Q: The target is a magnesium or manganese-dependent protein phosphatase from Streptomyces, perhaps one domain of it, and the binder is a nanobody. Structures and binding outcomes alike are computed by a prediction model, not measured. Numbering runs sequentially along each chain.
Target sequence: MGGDLFAAARTTASTRLIIGDVRGKGLPAYSHAALILGAFRAAAHRQATLPRLARHLDGAIRWDTSQWHTTTNNTNPNTSTGTGVDTETDTGTGTDAGAGVGAGAEETFATVSLLDIPDHRHELSTISCGHPPPLLLRNGHAHPLTPHHTALPIGLGTLAGPPNYPIETFPFHPGDLLLLYTDGVTEARNPHGTFYPLTERAPAWTHHTPHHLLQQLRQDLLTHTNGRLTDDAAAVAIRRLPPHPHTPDHPHAGDGAT
Starting binder sequence, the first baseline: QVQLQESGGGLVQAGGSLRLSCAASGRTSDVVLMGWFRKAPGKEREFVAAILLFNGFTYYADSVKGRFAFSRDNAKNTVYLQMNSLKPEDTAVYYCVAVSLERDPLGRSRLIDYWGQGTQVTVSS

Predicted starting complex, target first:
Amino acid sequence: MGGDLFAAARTTASTRLIIGDVRGKGLPAYSHAALILGAFRAAAHRQATLPRLARHLDGAIRWDTSQWHTTTNNTNPNTSTGTGVDTETDTGTGTDAGAGVGAGAEETFATVSLLDIPDHRHELSTISCGHPPPLLLRNGHAHPLTPHHTALPIGLGTLAGPPNYPIETFPFHPGDLLLLYTDGVTEARNPHGTFYPLTERAPAWTHHTPHHLLQQLRQDLLTHTNGRLTDDAAAVAIRRLPPHPHTPDHPHAGDGAT
Amino acid sequence: QVQLQESGGGLVQAGGSLRLSCAASGRTSDVVLMGWFRKAPGKEREFVAAILLFNGFTYYADSVKGRFAFSRDNAKNTVYLQMNSLKPEDTAVYYCVAVSLERDPLGRSRLIDYWGQGTQVTVSS
Repeated sequence: MGGDLFAAARTTASTRLIIGDVRGKGLPAYSHAALILGAFRAAAHRQATLPRLARHLDGAIRWDTSQWHTTTNNTNPNTSTGTGVDTETDTGTGTDAGAGVGAGAEETFATVSLLDIPDHRHELSTISCGHPPPLLLRNGHAHPLTPHHTALPIGLGTLAGPPNYPIETFPFHPGDLLLLYTDGVTEARNPHGTFYPLTERAPAWTHHTPHHLLQQLRQDLLTHTNGRLTDDAAAVAIRRLPPHPHTPDHPHAGDGAT
Repeated sequence: QVQLQESGGGLVQAGGSLRLSCAASGRTSDVVLMGWFRKAPGKEREFVAAILLFNGFTYYADSVKGRFAFSRDNAKNTVYLQMNSLKPEDTAVYYCVAVSLERDPLGRSRLIDYWGQGTQVTVSS
């Protein structure tokens, strides 16, 4: 619930998806998840490229690093000089402007995966921002869609200089099943502390409907955790359907003849 | 409050190796990222590498990919940067950074960066 996020949006010729997890707990995580989803819904249908969408999301919750070096680097915030020097503290500071205390927005970051699934090409494109890779289920096999490059989480995009959001493209054929999931799935522990082995278990589900896959995953997680599954685990299953047969136009056969 | 202590710098010939360490102390449970930046004379500070502590994902600048590698010891709150195939261009002061997700006195979430003192790496040709 709290920091987990998922949405889908249609463009003219594709479906775009976001799955992610906001770091932190409580109300700030909920608020930032809503902010990211709002920014996604506002931008995802507008034909912007995935990198432009990622930059837009990063900007919506970006940590303001312009304050990052307004104090002395390498200084313990409690030193009494330079910092304590909040020296501009005479600025009425009481830890307000110089210490980052004040009316500023809350700061956090989110791991996300952004996906674009074209209607008429048998592929998907993704940008990874520190989130677990999607799992492609095909013909009895589970294949992690591991990117060559992952970007920094949303909100940290400028940490390494100008943000860079490289796209990765993978085959996605009719009948394929895609599993999106949050860290709570793969970090679920059994009583001995062993993480849930999703990639080893998922091949058994390649022929399931998305609904049945999620039912099996849920049951398998409950068994693995001895009934102690947290609500931090989330998953979404998506099957690429074959092209829809053309439906004949029946307007006068149905309507005019009334 | 997080304090960072770098070590492992020194003088090495081109093609050689060094291992930097950064030990974090103080309130380390909120640290979500650790990384390295470097500053060479006449150049701006540049990103070298980072690791997300909660999932282990690593990030490297293009100039060091394949030559530098992270590792960590969670029991000691320490990250290491193995630097192989060193070049004269790698000469710089290397700074460890930690980013924590903390709450301020008003209960708001903040991202706070902490920086080490720096360790000199010199690669002779």

Q: The first step is V32W+R108S. V32, in the binder's CDR1, sits against the target's F109, and R108, in CDR3, lies against the target's E106. Does this variant bind the target more tightly or more loosely than the baseline?

A: Much more loosely, by prediction, so the baseline stands. W32 still meets F109 and adds the target's R23, while S108 hydrogen-bonds to E106. Elsewhere in CDR3, L111 loses a backbone hydrogen bond to the target's W63, and D113 loses one to W68. Serine also gives up arginine's positive charge opposite the acidic E106, which may contribute, but the two changes can't be separated.

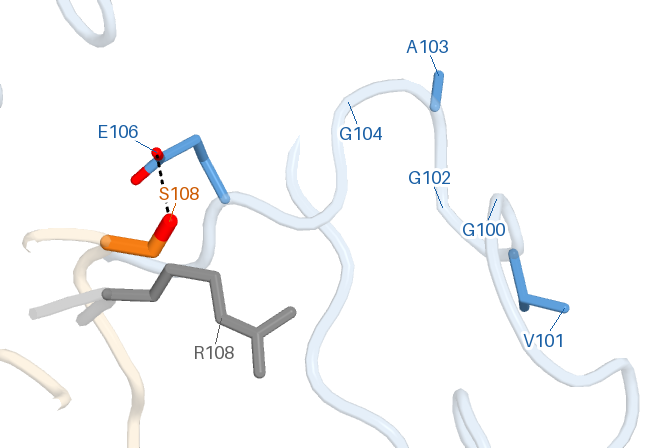
Close-up of R108S, with the old side chain in gray, the new one in orange and the target's residues, E106 and A103 among them, in blue. Only one of the repeated predictions is pictured each time, with dashes for its possible hydrogen bonds; the discussion ignores those that don't recur across predictions.

Q: Next is F57I, a single change in CDR2. F57 rests against the target's G130 and T150. Will the target be bound less tightly after it?

A: Yes, less tightly, according to the model, and the change is dropped. I57 keeps both neighbors, G130 and T150, so the local contacts don't account for the drop. The binder as a whole settles differently, though: V99 leaves the target's W63, L111 loses its backbone hydrogen bond to W63, and D113 loses its bond to W68. The cost probably lies in that CDR3 disturbance, not at position 57 itself.

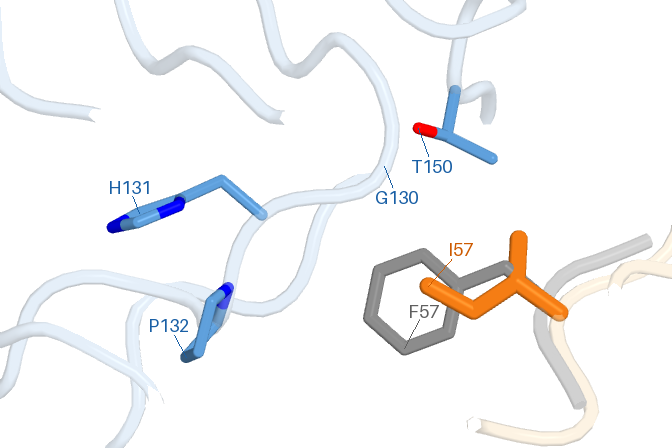
Close-up of F57I, with the target's G130, H131, P132 and T150.

Q: Then S109N+D113P, both in CDR3. S109 pairs backbone to backbone with the target's E107. D113 lies against W68 and hydrogen-bonds to it. How would the pair change the binder's engagement with the target?

A: It is predicted to strengthen engagement, so both changes are carried forward into a new baseline. N109 keeps the pairing with E107, adds a backbone hydrogen bond to E106, and reaches the backbone of the target's K25 with its side chain. P113 gives up the hydrogen bond but stays against W68. Asparagine's longer, polar side chain plausibly explains the new bond to K25. How much of the gain belongs to proline is unknown, since the changes came together.

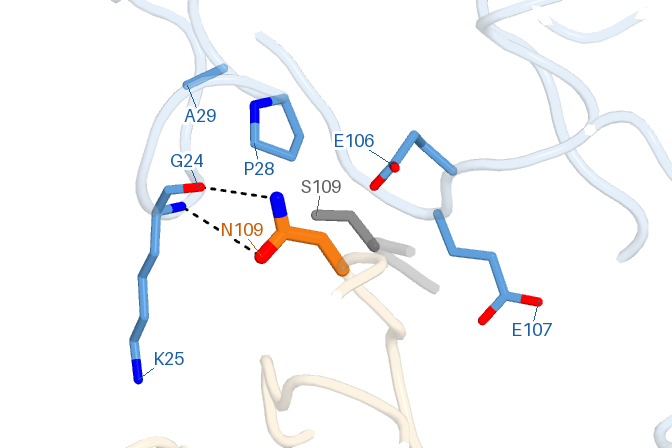
Close-up of S109N, with the target's G24, K25, P28, A29, E106 and E107.

Q: On that baseline, consider V32P+L111F. V32 touches the target's F109. L111, in the middle of CDR3, lies against W63, E107, T108 and F109, and its backbone hydrogen-bonds to E107. Should this pair go into the affinity-maturation round?

A: No; it is expected to undermine binding badly, and the baseline is unchanged. The model can't place either new residue reliably against the target, so there are no new contacts to interpret. Proline is rigid and could disturb CDR1, and phenylalanine is bulkier than leucine, but which of them does the harm stays open.

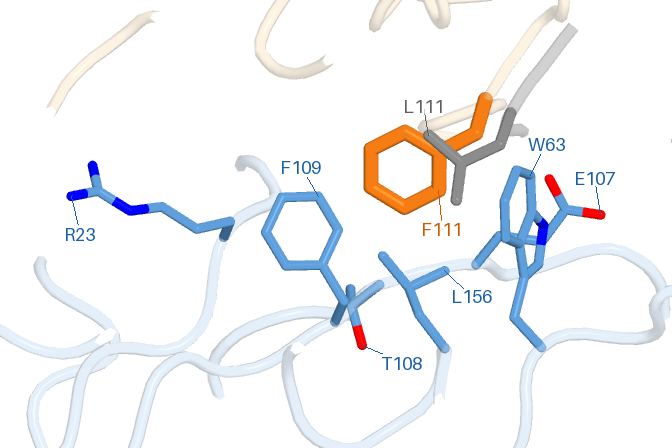
Close-up of L111F, with the target's R23, W63, E107, T108, F109 and L156.

Q: The next step is N109Y+P113A. N109 holds the hydrogen bonds to K25, E106 and E107 described earlier, and P113 rests against W68. Is the result tighter or looser than the baseline?

A: Looser, in the model's estimate, so N109 and P113 stay. Yet Y109 keeps all of those hydrogen bonds and adds contact with the target's G24, and A113 still meets W68. The one contact lost is in the framework, where R45 comes away from the target's H69. Alanine offers W68 a smaller surface than proline does, which may matter, but the contacts don't settle the question.

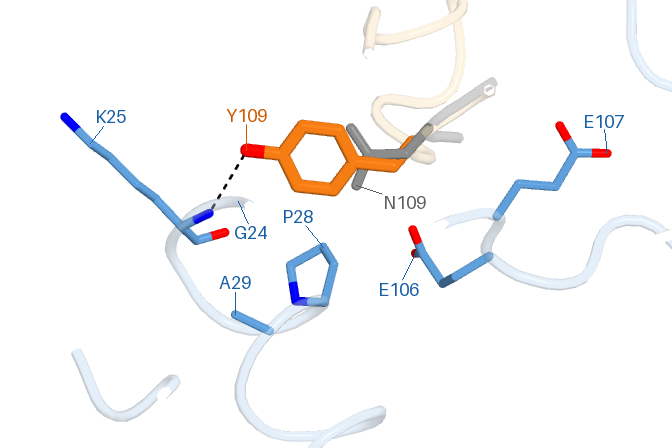
Close-up of N109Y, with the target's G24, K25, P28, A29, E106 and E107.

Q: Now V99T+L111I, again in CDR3. V99 sits against the target's W68, and L111 has the contacts already listed, with W63, E107, T108 and F109. Will the target be bound less tightly?

A: Yes, far less tightly, if the prediction holds, and neither change is kept. T99 has no lasting contact with the target. I111 keeps its backbone hydrogen bond to E107 and its contact with E107 and T108, but loses W63 and F109. The binder also shifts, and R45 lets go of W68 and H69. Threonine is more polar than valine, so it probably suits the aromatic W68 less well. The share due to isoleucine can't be isolated.

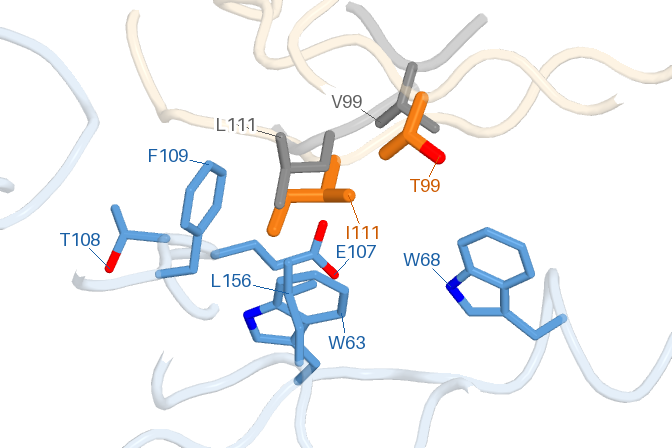
Close-up of V99T and L111I, with the target's W63, W68, E107, T108, F109 and L156.

Q: F54L comes next, alone, in CDR2. F54 lies against the target's R23, F109 and T111. How would this change affect engagement?

A: It is predicted to leave engagement about the same, so the baseline keeps F54. L54 only grazes R23, D183 and E187. Nearby, L52 leaves the target's P153, and Y59 loses its hydrogen bond to the backbone of A151. Binding that holds up despite these losses suggests that F54's aromatic ring isn't essential here, and that another nonpolar side chain can stand in for it.

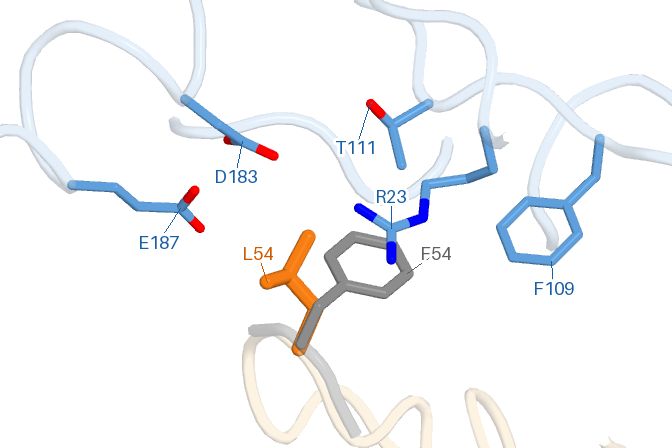
Close-up of F54L, with the target's R23, F109, T111, D183 and E187.

Q: The following step is V32L+P113L. V32 touches F109, and P113 touches W68. Should the pair go into the affinity-maturation round?

A: No; binding is modelled as weaker, and the baseline stays put. Locally, both leucines gain: L32 meets R23 as well as F109, and L113 meets W63 as well as W68. But the binder shifts, and the framework pays for it, with F37 and R45 leaving H69 and F47 leaving the target's L159. Those framework losses probably outweigh the local gains, though either leucine could be the cause.

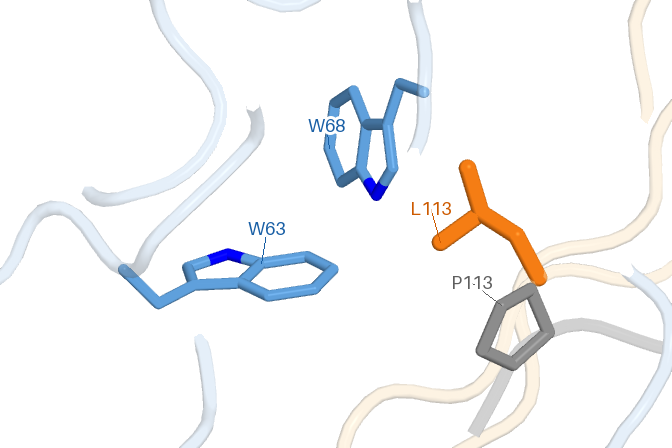
Close-up of P113L, with the target's W63 and W68.

Q: Then F54D+R103Y. F54 has its contacts with R23, F109 and T111, and the side chain of R103, in CDR3, hydrogen-bonds to the backbone of the target's K25. Tighter or looser than the baseline?

A: Much looser, the model predicts, so both original residues remain. D54 forms a salt bridge with R23 but loses F109 and T111, while Y103 only skims K25. The binder moves too, and R45 gives up its contacts with W68 and H69. A small charged side chain likely can't replace phenylalanine's nonpolar surface, even with a salt bridge, but part of the damage may come from R103Y.

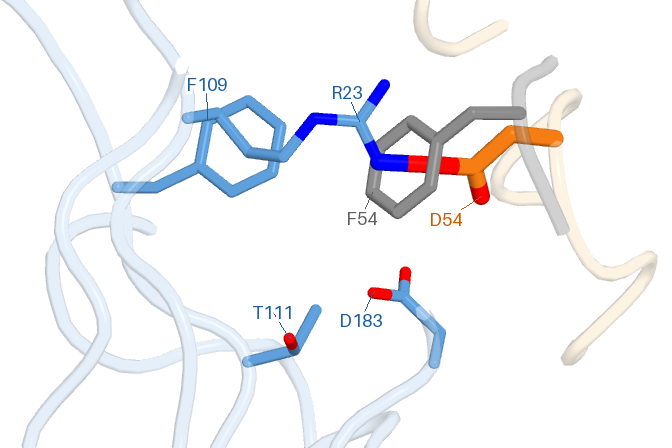
Close-up of F54D, with the target's R23, F109, T111 and D183.

Q: F54R+N109P puts the opposite charge at position 54, while position 109 stands to affect the bonds to K25, E106 and E107. Will the target be bound less tightly?

A: Yes, much less tightly, by the model's reckoning, and the baseline holds. R54 forms salt bridges with the target's D21, D183 and E187, but it also sits close to R23, which carries the same charge. P109 touches P28 and keeps none of N109's hydrogen bonds. Losing them is a likely reason for the drop, though the two changes were not tested apart.

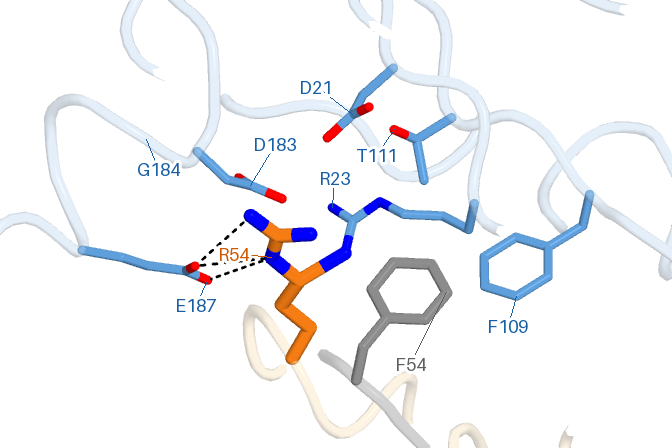
Close-up of F54R, with the target's D21, R23, F109, T111, D183, G184 and E187.

Q: Next, L111Y+P113E. L111 is the CDR3 residue against W63, E107, T108 and F109, and P113 is the one against W68. How does engagement change?

A: It weakens greatly, according to the prediction, and neither change is adopted. Y111 touches E107, T108, F109 and L156, and its side chain hydrogen-bonds to the backbone of T108 and F109, but it loses W63 and the backbone bond to E107. E113 makes only slight contact with W68, T70 and T71. A charged glutamate probably suits the face of W68 less well than proline. The tyrosine's part is unresolved.

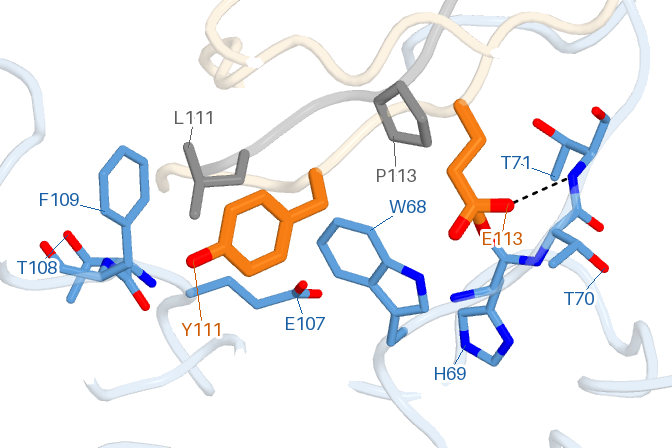
Close-up of L111Y and P113E, with the target's W68, H69, T70, T71, E107, T108 and F109.

Q: D30S is a single change in CDR1, at a residue with no lasting contact with the target. Should it go into the affinity-maturation round?

A: Optional; predicted binding is about the same, and the baseline keeps D30. S30 makes no lasting contact either. Removing the negative charge seems to cost nothing, presumably because nothing on the target depends on it.

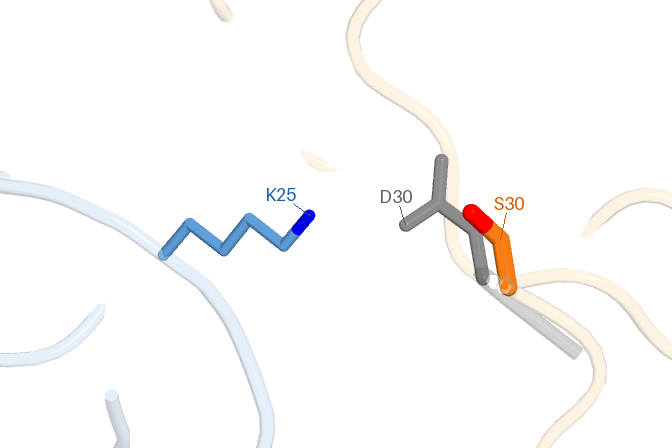
Close-up of D30S, with the target's K25.

Q: L111K tests position 111 alone. The leucine touches W63, E107, T108 and F109, with a backbone hydrogen bond to E107. Tighter or looser than the baseline?

A: Looser, as modelled, so L111 stays. K111 keeps W63, E107, T108 and the backbone bond, and its side chain adds hydrogen bonds to the backbone of T108 and G155. It loses F109. With no second change to share the blame, the drop belongs to this one, and the likely reason is that a charged side chain sits less comfortably than leucine in a partly aromatic pocket.

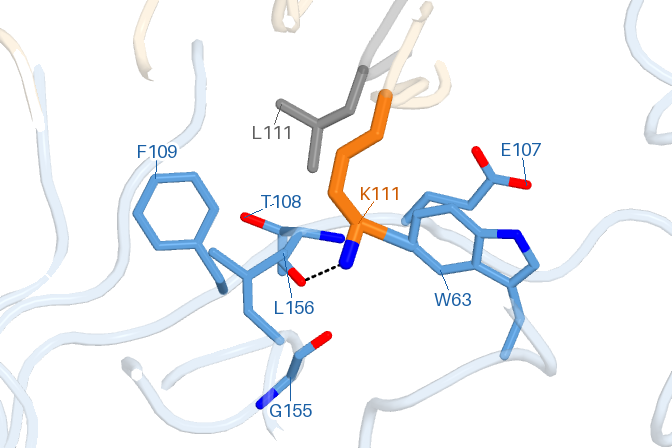
Close-up of L111K, with the target's W63, E107, T108, F109, G155 and L156.

Q: F54I+Y59F changes two CDR2 residues. F54 touches R23, F109 and T111. Y59 lies against T150, A151, L152 and P153, and its side chain hydrogen-bonds to the backbone of A151. Will the target be bound less tightly?

A: No, more tightly, the model predicts, and both changes join the baseline. I54 now rests against E187. F59 loses the hydrogen bond but keeps all four neighbors and adds G130. In CDR3, the side chain of R108 gains a hydrogen bond to the backbone of G104. Without its hydroxyl, the ring at 59 may suit this largely nonpolar patch better, but the gain belongs to the pair.

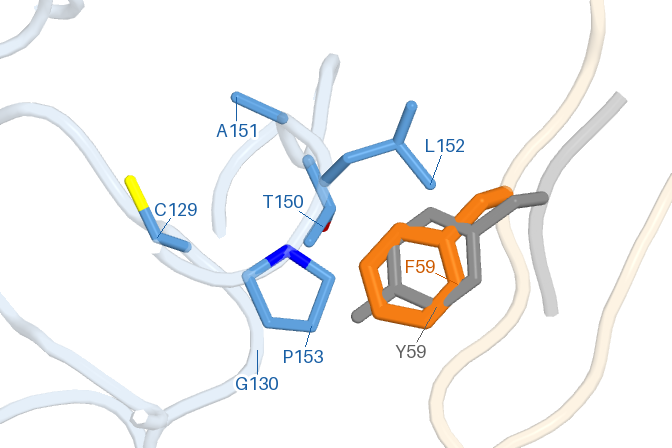
Close-up of Y59F, with the target's C129, G130, T150, A151, L152 and P153.

Q: From there, F59E. F59 touches G130, T150, A151, L152 and P153. How would the change affect engagement?

A: It is expected to weaken engagement severely, so F59 stays. E59 keeps only L152, and R45 loses its backbone bonds and its contact with H69. This change was made alone, so the effect is its own: a charged, nonaromatic side chain is probably a poor match for that nonpolar patch.

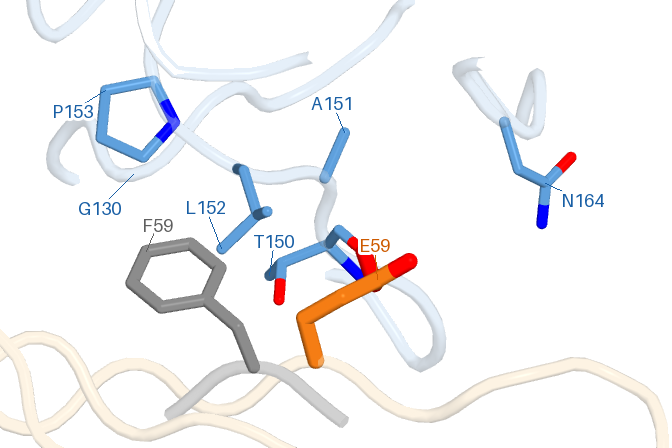
Close-up of F59E, with the target's G130, T150, A151, L152, P153 and N164.

Q: F57I returns, now on a baseline carrying N109, P113, I54 and F59. Here F57 touches G130, H131, P132 and P133. Should it go into the affinity-maturation round?

A: Yes; it is predicted to improve binding, and it is carried forward. I57 touches G130, H131 and T150, and I54 gains D183. The same change looked harmful on the starting design, so its value seems to depend on the residues around it. Isoleucine's smaller size may suit the new arrangement, but the contacts don't fully explain the reversal.

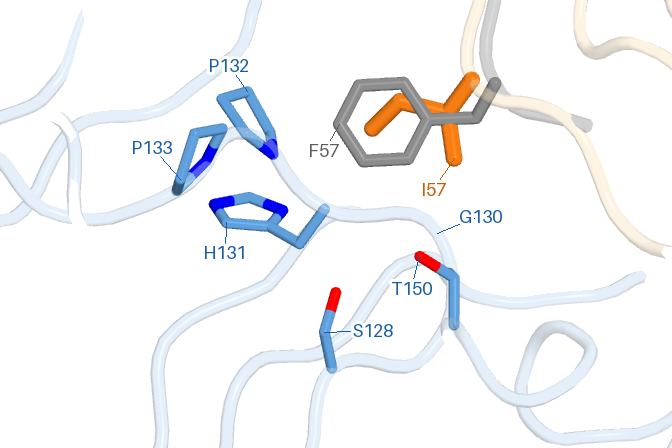
Close-up of F57I on the later baseline, with the target's S128, G130, H131, P132, P133 and T150.

Q: Which design is best overall, and how does it compare with the start?

A: The best is the last baseline, which carries S109N, D113P, F54I, Y59F and F57I. It is predicted to bind far better than the starting design.
Final binder sequence: QVQLQESGGGLVQAGGSLRLSCAASGRTSDVVLMGWFRKAPGKEREFVAAILLINGITFYADSVKGRFAFSRDNAKNTVYLQMNSLKPEDTAVYYCVAVSLERDPLGRNRLIPYWGQGTQVTVSS

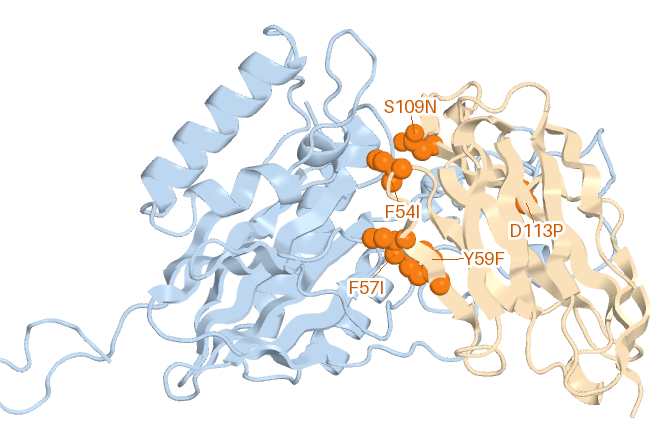
The whole final complex, with the target in pale blue, the binder in pale orange and the side chains that differ from the start as orange spheres.

Q: What, then, does this target want from a binder?

A: The predictions favor a nonpolar CDR3 core held by hydrogen bonds. Position 111 wants leucine: lysine alone weakened binding, and phenylalanine, isoleucine and tyrosine all appeared in losing pairs. Position 109 favors asparagine, bonded to K25, E106 and E107, and position 113 favors proline against W68, though neither was tested alone.

In CDR2, position 59 wants phenylalanine against the patch from T150 to P153, and glutamate there is clearly to be avoided. Position 54 accepts nonpolar side chains, while both charged versions sat in badly losing pairs. Position 57 favors isoleucine, but only once the other changes are in place.

Valine at 32 is the safest choice on present evidence, since each replacement came in a losing pair. Position 30 looks free to vary. The framework matters too: R45's contacts with W68 and H69 were lost in several of the weaker variants, so a change that adds local contacts can still cost binding if it shifts the whole binder.